# Maturing a Nanobody against a Class I SAM-Dependent Methyltransferase

The target is a class I SAM-dependent methyltransferase: MISKEKIVKDYEYFWENVWDSSDDWRDSGEGALRKRAMELLPTDSGRILDLGCGNGIAMSVLDEKSIEAIGCDISLRALKDARRHGEVARADGTRLPFRSASFGSVLMLDALEHVVEKSLLVRECWRVLRESGSVILTTPLPAATDGLGDRRQPYDRPVTYSDIASMTRGLFRLRFARGVFQVRQVRGLTRILRSIPTQFFLKFPVLLDKSSEILLVLEKTATPDQA

The starting binder is a nanobody, numbered sequentially from its first residue: QVQLQESGGGLVQAGGSLRLSCAASGTSISNQYMGWYRQAPGKQREWVAGIRSDGRTEYADFVKGRFTISRDNAKNTVFLQMNSLKPEDTAVYYCNRARVKSREPVDPWGKGTQVTVSS

Structure prediction before any mutation:
């Protein structure tokens, strides 16, 4: 069992010693789904939580548009930088320090793969969202062939879309989906980013699992489904 | 593009009250931080008050206790209630969308609304 103290220590080490400016996704093609996710925020979403905000890159992007997001991360070192762009809270994502139904949207940008207790995180997202609120998430999938996940980060454990669907059943309804695919040439690696319409994925959701990275919008249900 | 229209200014005697309005169009302001600013003749524009998307408010020290910022998201409008006005409050007042921590405005300034407080 991994203690919470060890998780905090590993993330403090990462943000202090490992992260550098080459990991900044704002001006890279590798950040395309994260930028897209922020565009999907409803204009009347009320309060926005950036769950797993790290050093606050997404918060900074939103702040440039006068959109306030409250940042949450387990690492005080990361939050030292993130607080320049908005309010922050130090928290374990499986026990968020917010009242139920206090957010209109939760952003979870390449954070799910780094949370050990993913099902608990999903339930906390549901709890803190208001009725009809949404989680907007991006995450690399295990089928990635080019290392889109950051292997230097602690607890990099991607899950499939099928796993996400299982964790969210009864709590959320899928409203939007996008997958990014990589295509290799015979003699070398060439990234070709393709997107397929949401309607196609809603009809054939298994194809999301073939993506290297996905973007999902998950809308909170009024009550958990027991079926 | 976002357009912000200030209104509600005028001439008032010291000790009086005015209510300013900022009507936004071209985007919803319901998830945005909004600020009031003012510029007196010969002085730099200065932040006066701000309101967060969740309704929490912040005030410059020189107006705390006298001014109240509020918002009506259904009308896409922000208000500044100004009580106990002093001649020093004489300025053109502007609203803008702003960054939360720096209070830096993100849009071009509008025409503003003139507030004049007589002795």
């Amino acid at each position: 069992m991994i203690s919470k103290e060890k998780i905090v220590k590993d993330y403090e080490y990462f943000w202090e010693n490992v992260w550098d400016s080459s990991d900044d996704w704002r001006d890279s093609g590798e950040g395309a789904l994260r930028k897209r996710a922020m565009e999907l925020l409803p204009t009347d979403s009320g309060r926005i939580l950036d769950l797993g905000c790290g050093n606050g890159i997404a918060m900074s992007v939103l702040d440039e548009k006068s959109i306030e997001a409250i940042g949450c991360d387990i690492s005080l070192r990361a939050l030292k930088d993130a607080r320049r762009h908005g309010e922050v809270a130090r928290a374990d994502g499986t026990r968020l320090p917010f009242r139920s139904a206090s957010f209109g949207s939760v952003l979870m940008l390449d954070a799910l793969e780094h949370v050990v207790e993913k099902s608990l995180l999903v339930r906390e997202c549901w709890r803190v969202l208001r009725e009809s609120g949404s989680v907007i998430l991006t995450t690399p999938l295990p089928a990635a062939t080019d290392g889109l996940g950051d292997r230097r980060q602690p607890y990099d454990r991607p899950v499939t879309y099928s796993d996400i669907a299982s964790m969210t059943r009864g709590l959320f309804r899928l409203r939007f989906a996008r997958g990014v695919f990589q295509v290799r040439q015979v003699r070398g690696l060439t990234r070709i980013l393709r997107s397929i319409p949401t309607q196609f994925f809603l009809k054939f959701p298994v194809l999301l699992d073939k993506s290297s990275e996905i973007l999902l919008v998950l809308e909170k249900t009024a009550t958990p489904d027991q079926a | 593009q976002v357009q912000l229209q200030e209104s509600g200014g005028g001439l008032v005697q010291a000790g009086g009250s005015l209510r300013l309005s900022c009507a936004a169009s071209g985007t919803s302001i319901s998830n945005q931080y909004m600020g009031w600013y003012r510029q007196a003749p010969g002085k730099q524009r200065e932040w006066v008050a701000g309101i967060r998307s969740d309704g929490r408010t912040e005030y410059a020290d020189f107006v705390k206790g006298r001014f109240t910022i509020s918002r009506d998201n259904a009308k896409n409008t922000v208000f500044l209630q100004m009580n106990s006005l002093k001649p020093e409050d004489t300025a053109v007042y502007y609203c803008n969308r702003a960054r939360v921590k720096s209070r830096e405005p993100v849009d071009p300034w509008g025409k503003g609304t003139q507030v004049t407080v007589s002795s």

No binding was measured for anything described here; every structure and every effect is a computed prediction.

## Step 1: S28Y and V100P

Two swaps were made in the starting design. S28, in CDR1, lay against the target's T43. V100, in CDR3, made a backbone H-bond to the target's D63 and rested on its E68.

The modelled interface deteriorated, so the starting design remained the running best. Y28 reached the target's D44 as well as T43, and P100 touched D63, S66 and E68, but position 100 lost its backbone H-bond. Proline's restricted backbone may be part of the reason, though the two swaps were not separated.

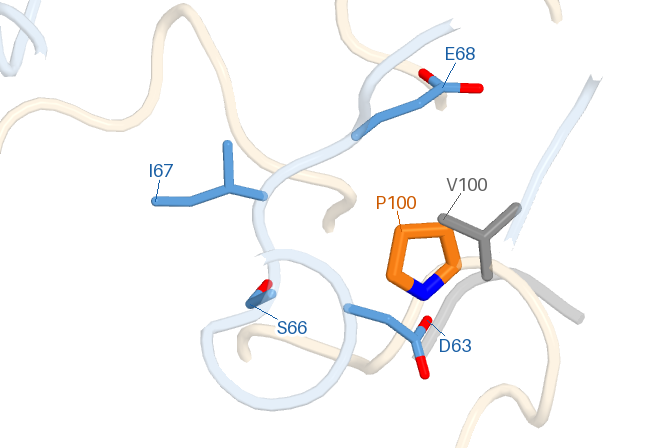
V100P, with the old side chain in gray, the new one in orange and the target's D63, S66, I67 and E68 in blue. The close-ups each come from a single predicted structure, whose polar contacts are dashed; only those that persist from model to model count as bonds in the text.

## Step 2: Y33S

Y33 sits in CDR1, where its backbone paired with the backbone of the target's S66 and made a further H-bond to that residue. The swap put a small serine in its place.

Predicted affinity fell, and the starting design was kept. S33 held the backbone pairing and touched the target's E68, but the further H-bond to S66 disappeared. So did the side-chain H-bonds from the binder's S30 and Q32 to the backbones of the target's T43 and K65. Serine probably offers too little surface here to hold this stretch of CDR1 in place.

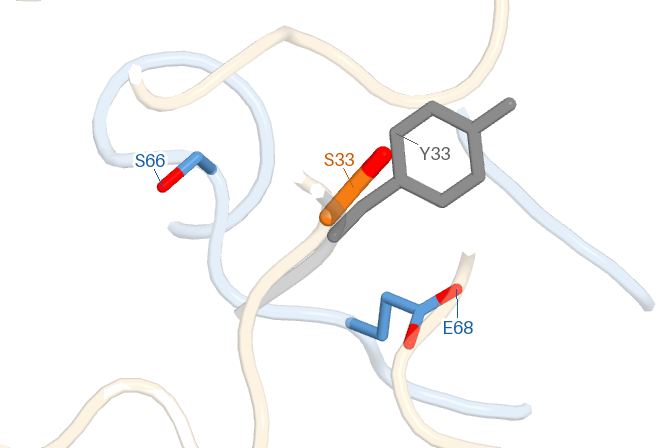
Y33S beside the target's S66 and E68.

## Step 3: D54G and K101R

D54, in CDR2, only grazed the target's R47. K101, in CDR3, lay against the target's R84 and G86. The first swap removed a side chain; the second kept a positive charge but changed its shape.

The modelled interface deteriorated again, leaving the starting design in place. G54 made only a glancing contact with the target's E68. R101 gained a backbone H-bond to D63 but left R84 and G86. Since the charge was preserved, the different size and shape of arginine may matter, although D54G could have contributed.

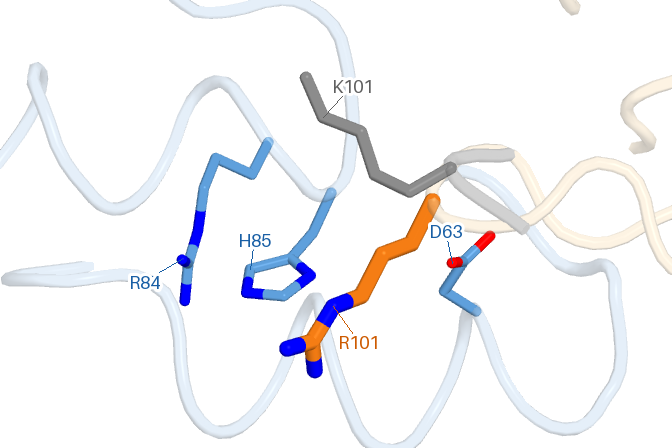
K101R near the target's D63, R84 and H85, with the old binder laid onto the new pose.

## Step 4: Y33F

This swap returned to position 33 of the starting design and removed only tyrosine's hydroxyl, leaving the aromatic ring. Y33 was still making its backbone bonds to the target's S66.

Predicted affinity was essentially unchanged, and the starting design stayed the running best. F33 kept both kinds of backbone bond to S66, while the neighboring N31 picked up a contact with the target's G46. The hydroxyl therefore appears dispensable, in keeping with its absence from the listed contacts.

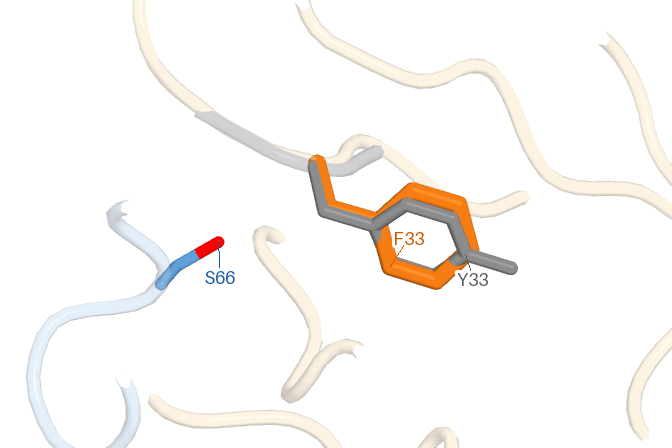
Y33F beside the target's S66.

## Step 5: R99H and V106R

Both swaps fell in CDR3. R99 lay along the target's acidic D63 and E64, while V106 rested on its S66.

Predicted affinity fell sharply, and neither swap was carried forward. The model did not settle on a reliable placement for H99 or R106, so there are no new contacts to interpret. One plausible reason is that V106R put a large charged group where a compact hydrophobic one had sat, but R99H changed at the same time.

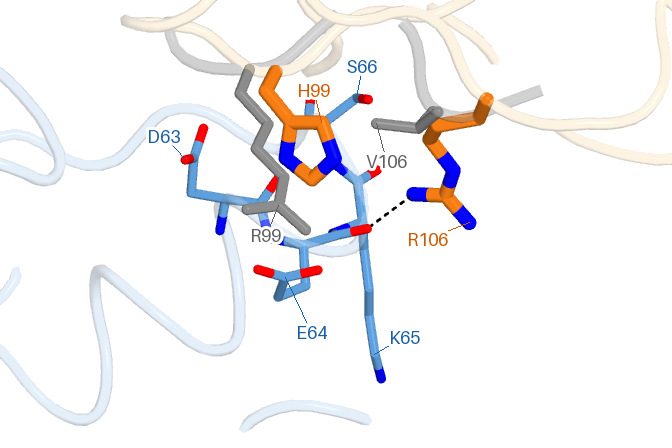
R99H and V106R near the target's D63, E64, K65 and S66.

## Step 6: R56Y and K101T

R56, in CDR2, formed a salt bridge with the target's E87. K101 again started from its place against R84 and G86. Both swaps replaced a positively charged side chain with an uncharged one.

The modelled interface deteriorated badly, and the starting design survived once more. Y56 found no lasting contact with the target. T101 made an H-bond to D63 and touched H85, but no longer reached R84 or G86. Losing the positive charge opposite E87 is a likely contributor, though the pair cannot be untangled.

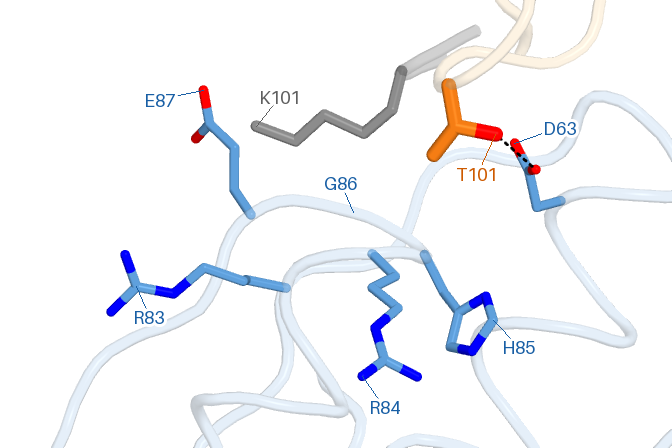
K101T near the target's D63, R83, R84, H85, G86 and E87.

## Step 7: S30G and Y33I

S30, in CDR1, made a side-chain H-bond to the backbone of the target's T43. Y33 held its backbone bonds to S66. One swap removed a side chain, and the other exchanged an aromatic for a branched aliphatic.

The modelled interface improved, and this pair became the new running best. G30 only brushed T43, but N31 beside it now paired backbone to backbone with T43 and rested against it. I33 kept its bonds to S66 and added contact with E68, while S53 made a side-chain H-bond to the backbone of G46. R52 lost its salt bridge with E87. Glycine's small size may have let CDR1 settle closer, but the gain belongs to the pair.

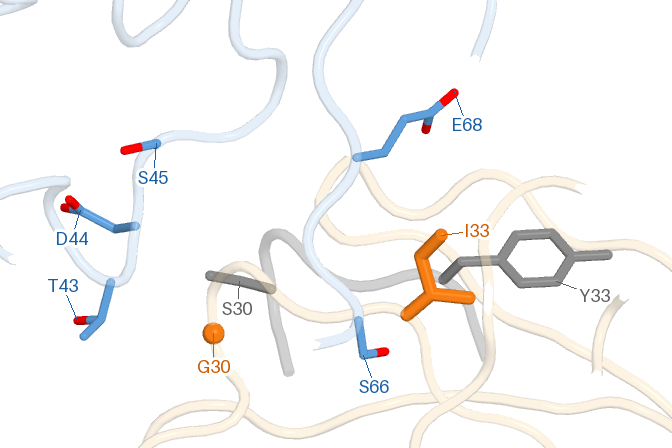
S30G and Y33I near the target's T43, D44, S45, S66 and E68.

## Step 8: S28A and K101E

In the new running best, S28 still touched the target's T43, and K101 lay against its G86. The swaps removed a hydroxyl at one position and reversed the charge at the other.

Predicted affinity dropped steeply, so the step 7 design was retained. A28 kept its contact with T43, whereas E101 barely met R83 and R84. Opposite charges might have been expected to attract there, yet no salt bridge appeared. The shorter, acidic side chain may simply not replace lysine's contact with G86, but neither swap was tested alone.

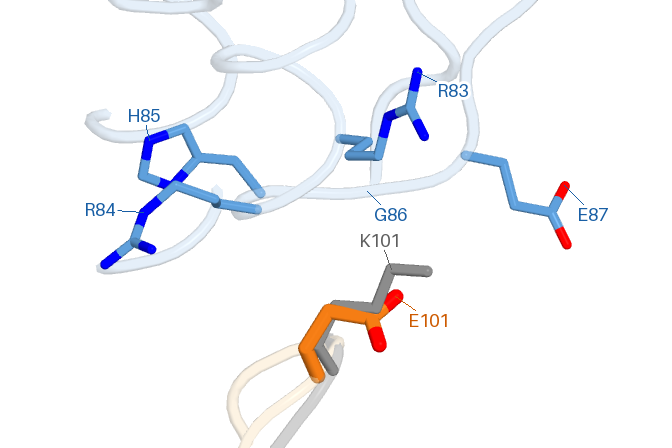
K101E near the target's R83, R84, H85, G86 and E87.

## Step 9: S53T and K101G

S53, in CDR2, made a side-chain H-bond to the backbone of the target's G46, and K101 rested on G86. The swaps added a methyl group at 53 and removed the whole side chain at 101.

The modelled interface deteriorated severely, and the step 7 design stayed in front. T53 formed an H-bond to E68 instead of G46, and G101 had no steady contact. R52 regained a salt bridge with E87, but R56 lost one with E68, and Q32 lost its H-bond to the backbone of K65. Glycine's lack of a side chain could explain part of the fall; the joint test leaves S53T's share unknown.

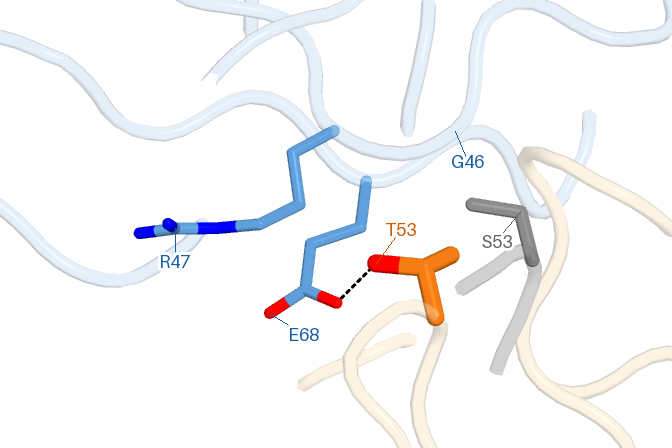
S53T near the target's G46, R47 and E68.

## Step 10: D54G

Here D54G was made alone in the step 7 design, where D54 lay against the target's R47.

Predicted affinity held level, and the running best did not change. G54 just touched G46. R56 lost a salt bridge with E68 but also moved away from R47, whose like charge had been close by, so losses and gains may have balanced. This makes K101R the likelier burden in step 3, although the surrounding design had since changed.

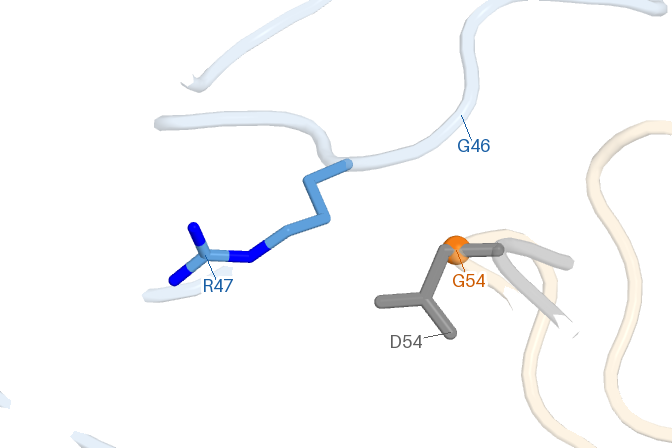
D54G near the target's G46 and R47.

## Step 11: G30K and D54P

G30 only skimmed the target's T43, and D54 again rested on R47. The swaps placed a long, charged side chain in CDR1 and a rigid proline in CDR2.

The modelled interface came out about even, so the step 7 design was kept. K30 lay against T43 and D44, and P54 against G46, while I33 lost its backbone H-bond to S66. Lysine's positive charge near acidic D44 may have helped offset that loss, but the net result reveals neither swap's separate effect.

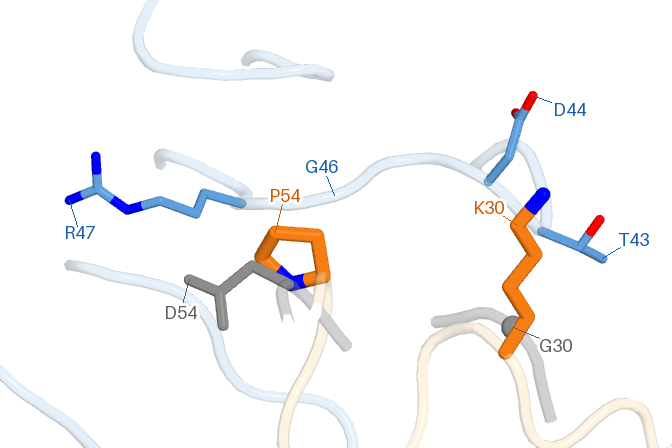
G30K and D54P near the target's T43, D44, G46 and R47.

## Step 12: Q32Y

Q32, in CDR1, made a side-chain H-bond to the backbone of the target's K65 and touched S66. The swap traded its amide for an aromatic ring.

Predicted affinity rose, and Q32Y joined the running best. Y32 gave up the H-bond but lay across S66 and I67, while the binder's R97 made a side-chain H-bond to the backbone of K65. The likely advantage is the ring's larger nonpolar surface beside I67.

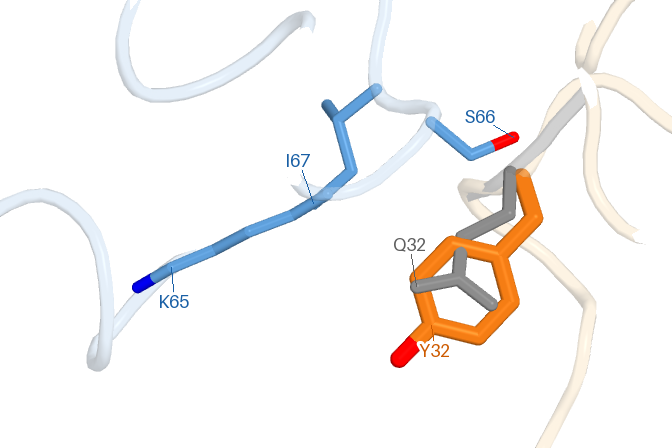
Q32Y near the target's K65, S66 and I67.

## Step 13: Y32Q and R99F

One swap restored glutamine at position 32, where Y32 touched S66 and I67. The other replaced R99, which formed a salt bridge with the target's D63 and also lay against E64.

Predicted affinity plunged, and the step 12 design remained the running best. Q32 recovered its H-bond to the backbone of K65, but F99 touched only D63, and V106 lost contact with S66. Phenylalanine cannot supply the positive charge that suits D63 and E64, so R99F may account for much of the fall, with an uncertain share from Y32Q.

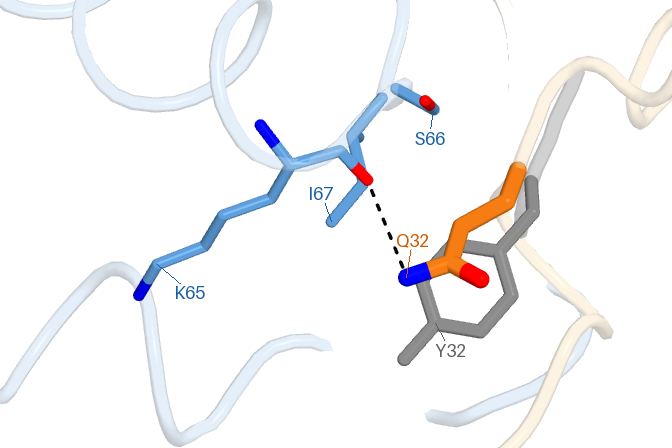
Y32Q near the target's K65, S66 and I67.

## Step 14: Y32N and D54G

Starting again from Y32 on S66 and I67, the first swap introduced a compact amide. The second removed D54, which now formed a salt bridge with the target's R47.

The modelled interface improved, and both swaps entered the running best. N32 made side-chain H-bonds to the backbones of K65 and S66, while G54 merely grazed G46 and R47. R97 lost its contacts with K65 and S66. Asparagine's polarity suits the exposed backbone groups, and D54G had been neutral alone in step 10, so Y32N is the likelier source of the gain. It was not isolated.

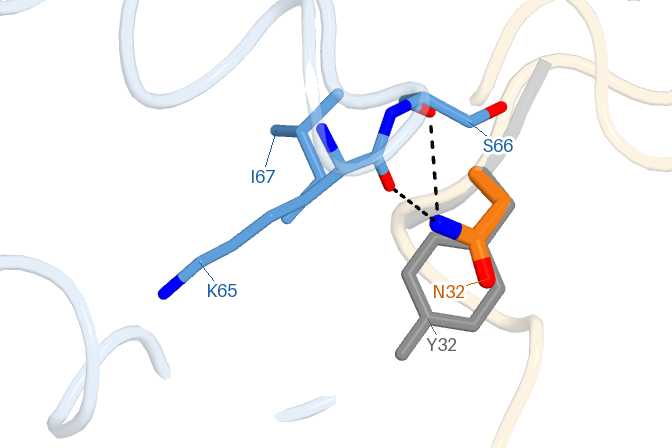
Y32N near the target's K65, S66 and I67.

## Step 15: S53W

S53 still made its side-chain H-bond to the backbone of the target's G46. The swap put a large aromatic in its place.

Predicted affinity fell, and the step 14 design was kept. W53 lay against G46 without that H-bond. K101 gained a salt bridge with E87, but N31 lost its H-bond to the backbone of D44, and I33 moved off E68. Tryptophan's bulk probably disturbed the neighboring contacts.

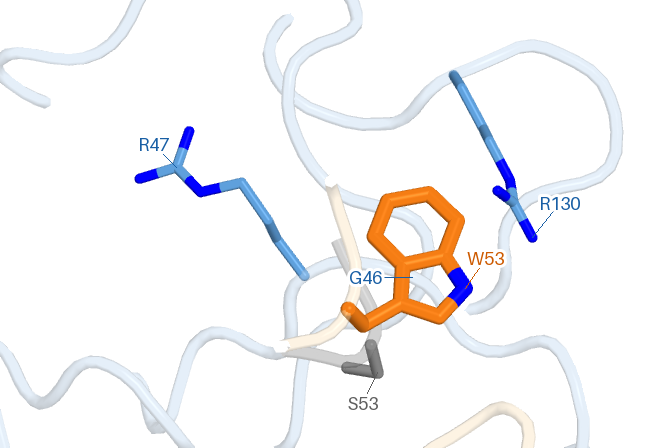
S53W near the target's G46, R47 and R130.

## Step 16: I33Y

This swap restored tyrosine at position 33, where I33 held its backbone bonds to S66 and rested on E68.

Predicted affinity barely moved, and the step 14 design remained the running best. Y33 kept the bonds to S66 but left E68. R52 gained a salt bridge with E87, while V100 lost contact with D63. These mixed changes may have cancelled out.

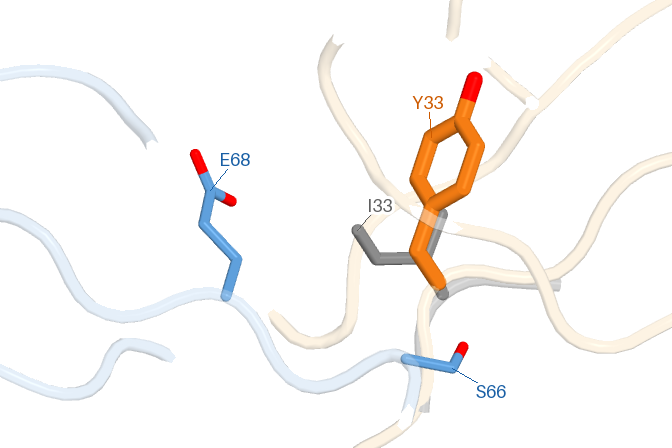
I33Y near the target's S66 and E68.

## The Final Design

The step 14 design was the overall best, with a large predicted improvement over the start. It carries S30G, Q32N, Y33I and D54G: QVQLQESGGGLVQAGGSLRLSCAASGTSIGNNIMGWYRQAPGKQREWVAGIRSGGRTEYADFVKGRFTISRDNAKNTVFLQMNSLKPEDTAVYYCNRARVKSREPVDPWGKGTQVTVSS

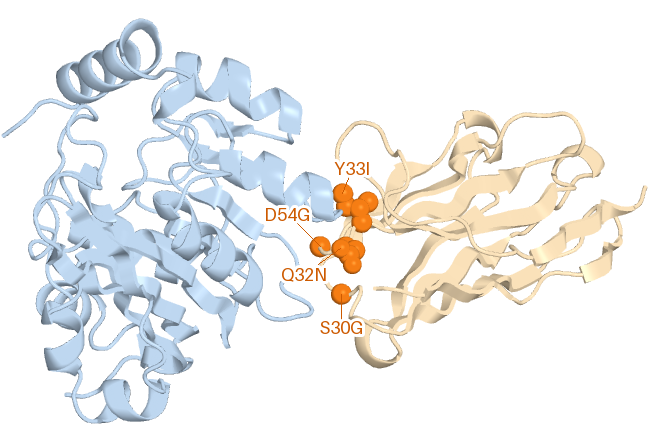
The whole final complex, with the target in pale blue, the binder in pale orange and the changed side chains as orange spheres.

## What This Target Wants from a Binder

The predictions favor a CDR1 that lies close to the target's T43–S45 and K65–S66 stretches. Position 33 wants a sizeable hydrophobic or aromatic side chain: isoleucine, tyrosine and phenylalanine were all tolerated, while serine was not. At 32, tyrosine outperformed glutamine, and asparagine did well alongside D54G, so both nonpolar contact and compact H-bonding can work. Glycine at 30 belongs to a successful pair, but its own effect is unproven. S28 is best left alone, since both replacements came with losses, though never by themselves.

In CDR2, position 53 favors a small serine that can H-bond to the backbone of G46; tryptophan was too much. Position 54 is forgiving. R56 appears worth keeping for its charge opposite E87, and R52 offers similar pairing with E68.

In CDR3, the acidic D63 and E64 favor arginine at 99. Position 100 suits valine better than proline, and 106 suits a compact hydrophobic rather than arginine, although these swaps were tested only in pairs. K101 deserves particular caution: arginine, threonine, glutamate and glycine all accompanied losses, and all gave up lysine's contact with G86, but each had a partner swap. The safest course is to keep these CDR3 residues, avoid bulk at 53, and test any further changes one at a time.